Q: A proline in a loop sits amid this site on a Planctomycetota nucleotidyltransferase. The target sequence is: MEQTKLMRLIVQVLESLEIPYMITGSHASAYYGEPRFTMDIDIVADLKEEQIDGFITFFQSDEFYCDKETIRTEIKRRGQFNIIHSTSGLKIDIILTKETTFSKTEFSRRKRESLFIDKKANFTTPEDVIIKKMEFYKEGGSEKHLRDITGILKISGDVLDMNYIAQWADRLGIRVIWDAVLRRLKE
The starting 64-residue minibinder, our first reference, is: FTHEWYARKLRALLEYVDNNPGAEPILEEIREYIIYKHEQGDITDEQFEELMKLVNEVEEKIAQ

The predicted pose of the binder on its target:
């Protein structure tokens, strides 16, 4: 199974079951910023306990590794679980929605974008990708996150709400990172 | 997205090619969107020709 087919499958499942979701992570970063190959599928979803049985029916074949009790546990913890396509090793990471103010704001801002020519899907926003990458940089210090932010600013910068990013950078205690990114962009 | 956005994506891809497997599928996706946008009337014939020149540059670099 190709990554494109797996992405199409998970989006179709979530939409057919009316599970709110958004594509995030490396796909969203590459969509708004510097193009790059990415194998992982990262999705934030509001999957509820009563929806588990319907959801898992699409992944019960021996092609997939997907554990129902793990899903139930992670819904209760607001954690994450994965679905693995056994022969390809491709992985879908389902991240359950969080209760923090930023996480609720990000999810509420999700927007319809072109996943493929013939298929639209819900994505996080480019501003929220930038904010999340600044948080990741604060936690782990990887220059990769700053490069991804710079790419989004260079490619999609004319459509970004810069005041929104600055306000959240203040609220989240990452304004120093945001200021450094902006100085670096102007060099 | 505007034709300028696609041009910025293609220039970024041109720099990516040297160090990365998988540039060809990315280029084909961008090409498909450019063709689609042109067919919908969202970009002009001149804008389309400019973008296709960039597509050809990336394609040539992949072939190296």
């Amino acid at each position: 199974m190709e990554q494109t087919k797996l992405m199409r499958l998970i989006v179709q499942v979530l939409e057919s079951l009316e599970i709110p979701y958004m594509i995030t992570g490396s796909h969203a970063s590459a969509y708004y910023g510097e193009p790059r190959f990415t194998m992982d599928i990262d999705i934030v979803a509001d999957l509820k306990e009563e929806q588990i049985d319907g959801f898992i029916t699409f992944f019960q074949s021996d092609e997939f590794y997907c554990d129902k009790e793990t899903i139930r546990t992670e819904i209760k913890r607001r954690g994450q679980f994965n679905i693995i396509h056994s022969t390809s090793g491709l992985k879908i990471d389902i991240i359950l929605t969080k209760e923090t103010t930023f996480s609720k704001t990000e999810f509420s801002r999700r927007k319809r974008e072109s996943l493929f020519i013939d298929k639209k899907a819900n994505f996080t926003t480019p501003e929220d990708v930038i904010i999340k990458k600044m948080e990741f940089y604060k936690e782990g210090g990887s220059e990769k996150h700053l490069r991804d932010i710079t790419g989004i600013l260079k490619i999609s910068g004319d459509v970004l709400d810069m005041n929104y990013i600055a306000q959240w950078a203040d609220r989240l205690g990452i304004r120093v990172i945001w200021d450094a990114v902006l100085r670096r962009l102007k060099e | 997205f505007t034709h300028e956005w696609y041009a910025r994506k293609l220039r970024a891809l041109l720099e990516y090619v040297d160090n990365n497997p998988g540039a060809e599928p990315i280029l084909e996706e961008i090409r498909e969107y450019i063709i689609y946008k042109h067919e919908q009337g969202d970009i002009t014939d001149e804008q389309f020709e400019e973008l296709m020149k960039l597509v050809n540059e990336v394609e040539e670099k992949i072939a190296q």
How do they meet?

A: The binder's K9, A12, L13 and I26 gather around that proline, the target's P35. All structures and outcomes here are computed predictions, not measurements.

Q: In which direction do R to N at position 8 and P to L at position 21 push binding?

A: Sharply downward, in the prediction. In the first helix, R8 touches target I155, hydrogen-bonds to its backbone and forms a salt bridge with target D158, while loop residue P21 has no steady partner. The mutant cannot be placed reliably. Losing arginine is the likelier cause, though neither mutation is isolated.

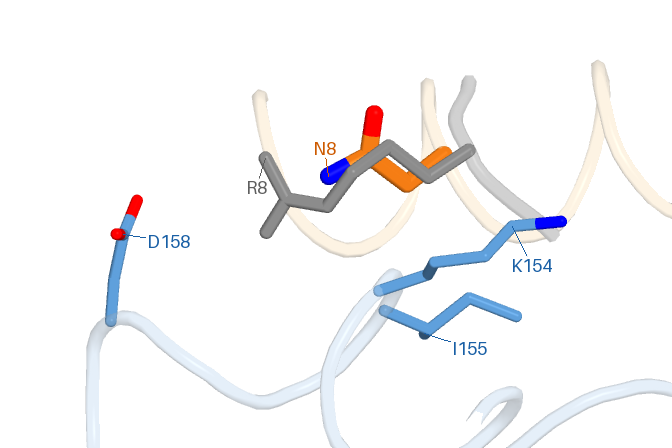
R to N at position 8, with the old side chain gray, the new orange, and target K154, I155 and D158 blue. These views use one predicted model apiece and draw its polar contacts as dashes; the text goes by what most predictions agree on, which may be fewer bonds.

Q: Would you keep or drop L to I at position 13?

A: Drop it; predicted binding suffers. Either side chain meets target P35, but binder Y16 trades target R36 and F37 for E34. Isoleucine's branching near the backbone may nudge the first helix.

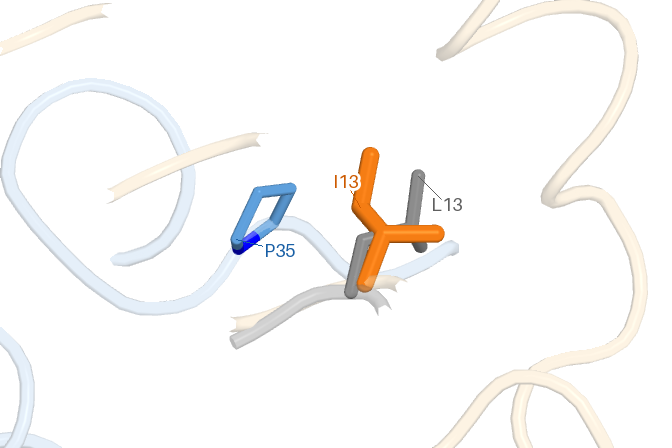
L to I at position 13, beside target P35.

Q: Do W to G at position 5, R to F at 8, G to V at 22 and E to Y at 32 strengthen or weaken the complex?

A: They greatly weaken the modelled complex, leaving no dependable arrangement. G22 and E32 only graze the target, so I suspect the loss of W5 and R8, which hold target I155, S156 and D158.

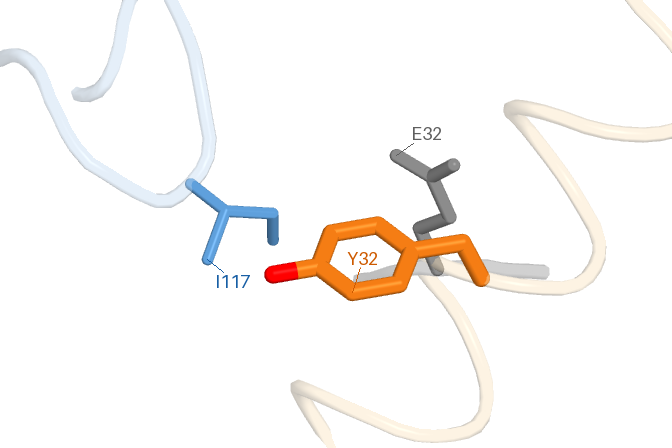
E to Y at position 32, overlaid on the reference pose near target I117.

Q: Which way does Y to F at position 33 move binding?

A: Upward, as computed, making this the reference. The second-helix ring still lies against target S114, F116 and I117, but loses its hydrogen bonds to that strand's backbone. Perhaps those bonds do not repay the cost of burying a hydroxyl.

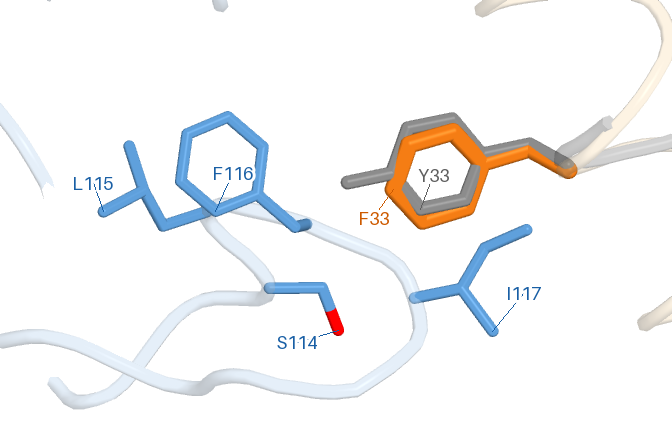
Y to F at position 33, beside target S114 through I117.

Q: Would you keep N to E at position 19 with I to V at position 26?

A: Yes; predicted binding improves, and both carry forward. Loop residue 19, previously unengaged, gains a salt bridge with target R147. In the second helix, V26 meets target P35, R36 and F37, where the reference's isoleucine meets only R36. Binder P25 and I30 also gain contact, suggesting a closer fit, but either mutation could be responsible.

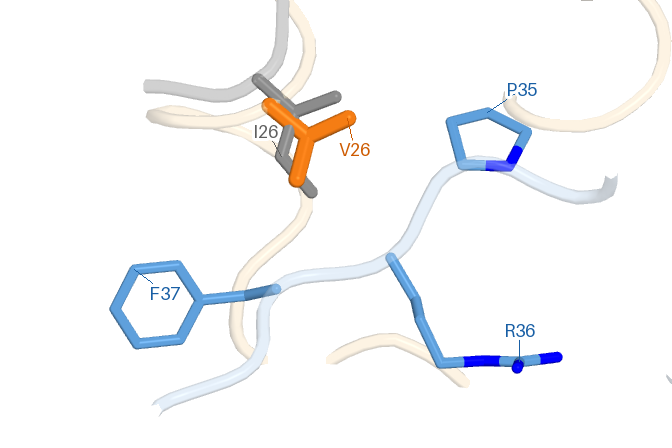
I to V at position 26, beside target P35, R36 and F37.

Q: Is the complex stronger or weaker with F to S at position 1, E to A at 4, A to Y at 12 and P to M at 25?

A: Stronger, by prediction, so this becomes the reference. Where alanine offers little, Y12 reaches from the first helix to target E34, G151, K154 and I155. Binder W5 replaces F1 against target Y31, M25 retains contact with target F37, and position 4 stays unengaged. Filling space with tyrosine plausibly helps, although the mutations share the credit.

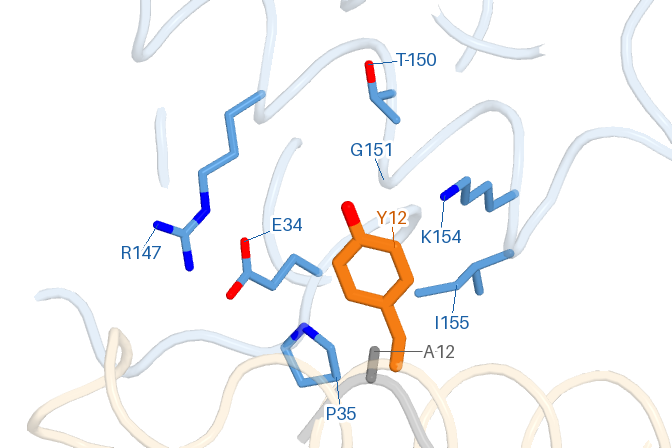
A to Y at position 12, among target E34, G151, K154 and I155.

Q: Where do K to N at position 9 and N to S at position 20 send binding?

A: Far downward in the model, with no trustworthy placement. In the reference, K9 and N20 hydrogen-bond to the backbone of target Y31 and P35, respectively. Shorter side chains may not reach.

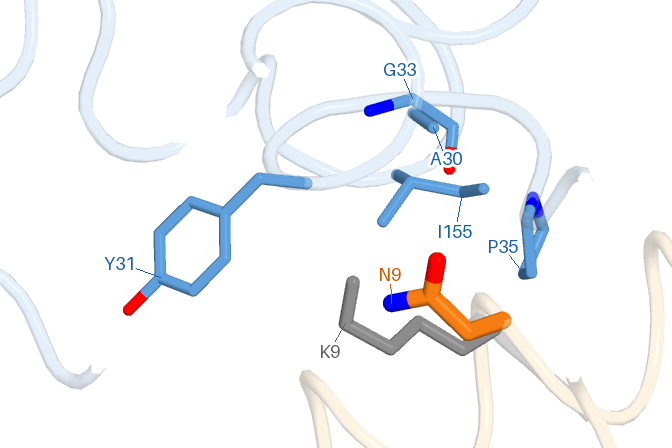
K to N at position 9, overlaid on the reference pose near target Y31 and P35.

Q: Keep or drop Y to F at position 12 with E to R at position 19?

A: Drop it; expected binding suffers badly. F12 preserves the ring's contacts, but R19 puts positive charge beside target R147, replacing the salt bridge. Repulsion seems likely, though the missing hydroxyl could matter too.

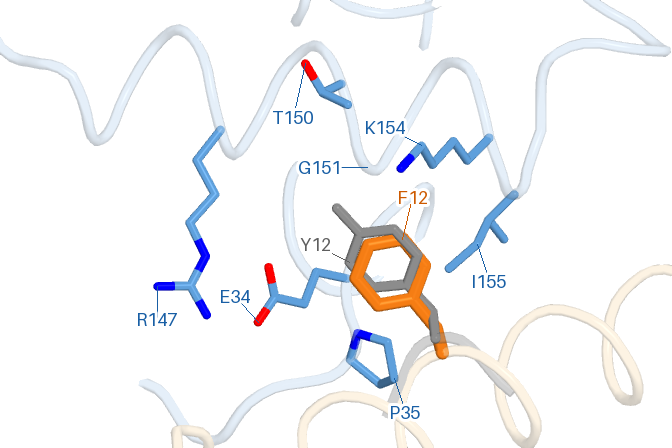
Y to F at position 12, among target E34, P35, K154 and I155.

Q: Do R to L at position 8 and E to M at position 32 strengthen or weaken the complex?

A: They weaken it greatly, as modelled. Leucine still touches target I155 but cannot supply the hydrogen bond or salt bridge, which probably explains the loss. Position 32 stays peripheral.

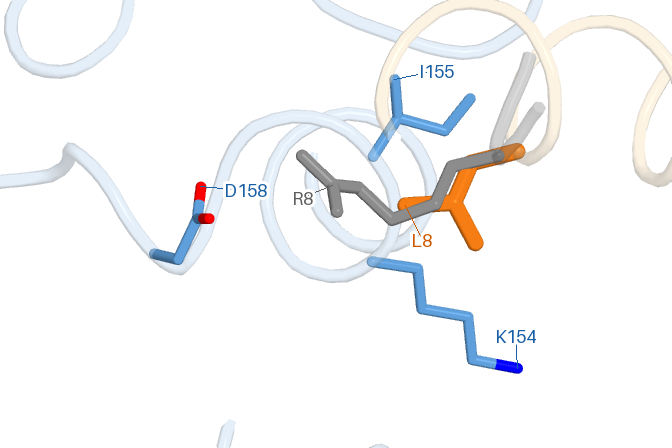
R to L at position 8, near target I155 and D158.

Q: Which way does binding go with A to E at position 4, Y to A at 12, E to N at 19 and V to I at 26?

A: Steeply downward, the prediction says. The Y12 packing and E19 salt bridge vanish, and E4 brings negative charge near target D158. I26 keeps valine's partners. Several costs may add up.

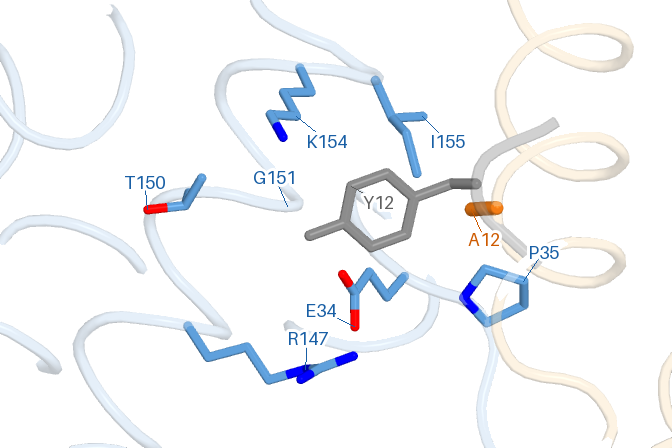
Y to A at position 12, near target P35 and I155.

Q: Would you keep Y to K at position 16, N to Q at 20, M to K at 25 and F to I at 33?

A: No; computed binding falls a long way. Q20 adds contacts with target E34 and R36, and positions 16 and 25 keep their partners, but I33 merely brushes target I117. Losing the ring against that strand may outweigh the gains.

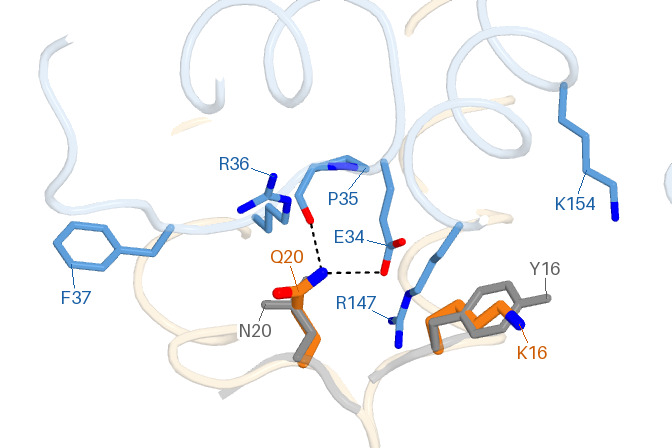
N to Q at position 20 and Y to K at position 16, near target E34, P35, R36 and R147.

Q: Do Y to Q at position 12 and E to R at position 32 tighten or loosen the complex?

A: They are predicted to loosen it severely, and no convincing pose emerges. E32 hardly meets the target, so losing the broad surface of Y12 is the likelier reason.

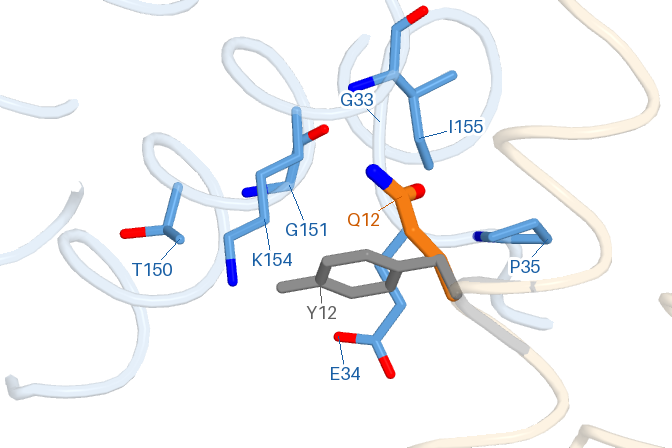
Y to Q at position 12, overlaid on the reference pose near target E34, K154 and I155.

Q: In which direction do E to D at position 19 and E to A at position 32 push binding?

A: Nowhere much in the prediction, so the reference stands. D19 still pairs with target R147, suggesting charge matters more than length. Position 32 still just skims target I117.

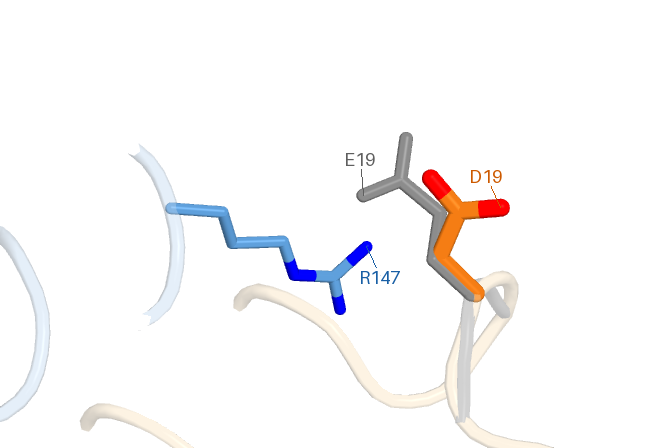
E to D at position 19, beside target R147.

Q: Keep or drop R to E at position 8?

A: Drop it; predicted binding is far worse. The salt bridge to target D158 and hydrogen bond to target I155 disappear, and packing dwindles. This lone mutation suggests that arginine's charge and reach suit the spot.

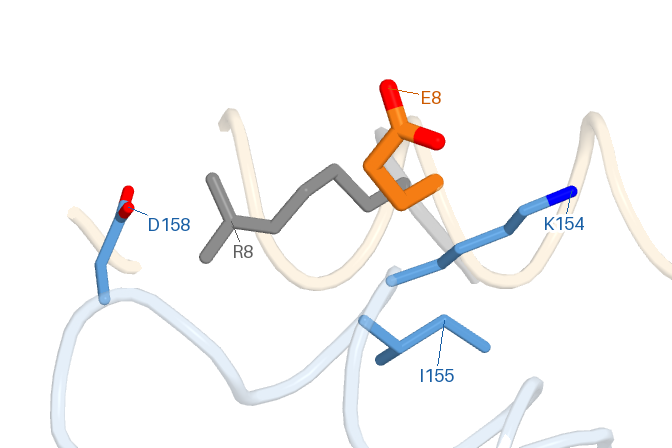
R to E at position 8, near target I155 and D158.

Q: Does F to L at position 33 strengthen or weaken the complex?

A: It weakens the computed complex greatly. Leucine keeps target I117 but loses S114 and F116, probably because it cannot span the strand as a flat ring does.

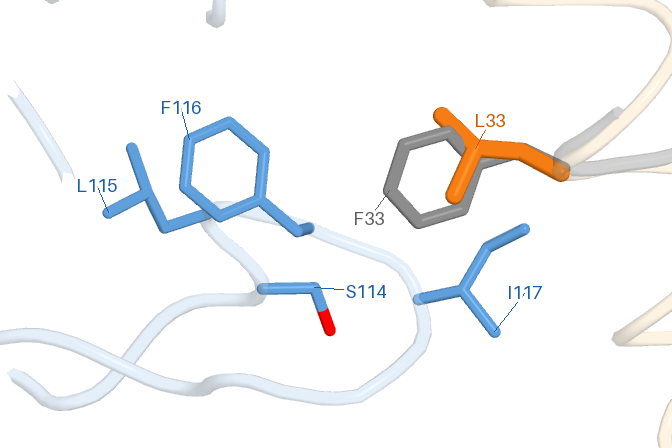
F to L at position 33, beside target S114 through I117.

Q: Which design comes out best overall?

A: The one predicted to bind far better than the start, carrying S1, A4, Y12, E19, M25, V26 and F33: STHAWYARKLRYLLEYVDENPGAEMVLEEIREFIIYKHEQGDITDEQFEELMKLVNEVEEKIAQ

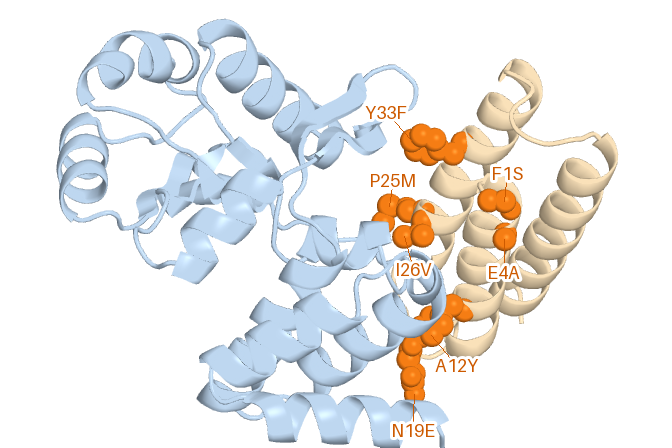
The final complex, with the target pale blue, the binder pale orange and side chains that differ from the start as orange spheres.

Q: What does this target want from a binder?

A: The predictions favor arginine at position 8 for target I155 and D158, and phenylalanine at 33 against the target strand. Combined mutations also point to tyrosine at 12 and an acidic residue at 19, facing target R147. Around the target's P35 loop, the favored design offers nonpolar M25, V26 and I30, with K9 and N20 bonding to the target backbone. The predictions argue against glutamate at 8, isoleucine at 13 and aliphatic replacements at 33, and, less certainly, against shortening 9 and 20, removing the ring at 12 or placing positive charge at 19.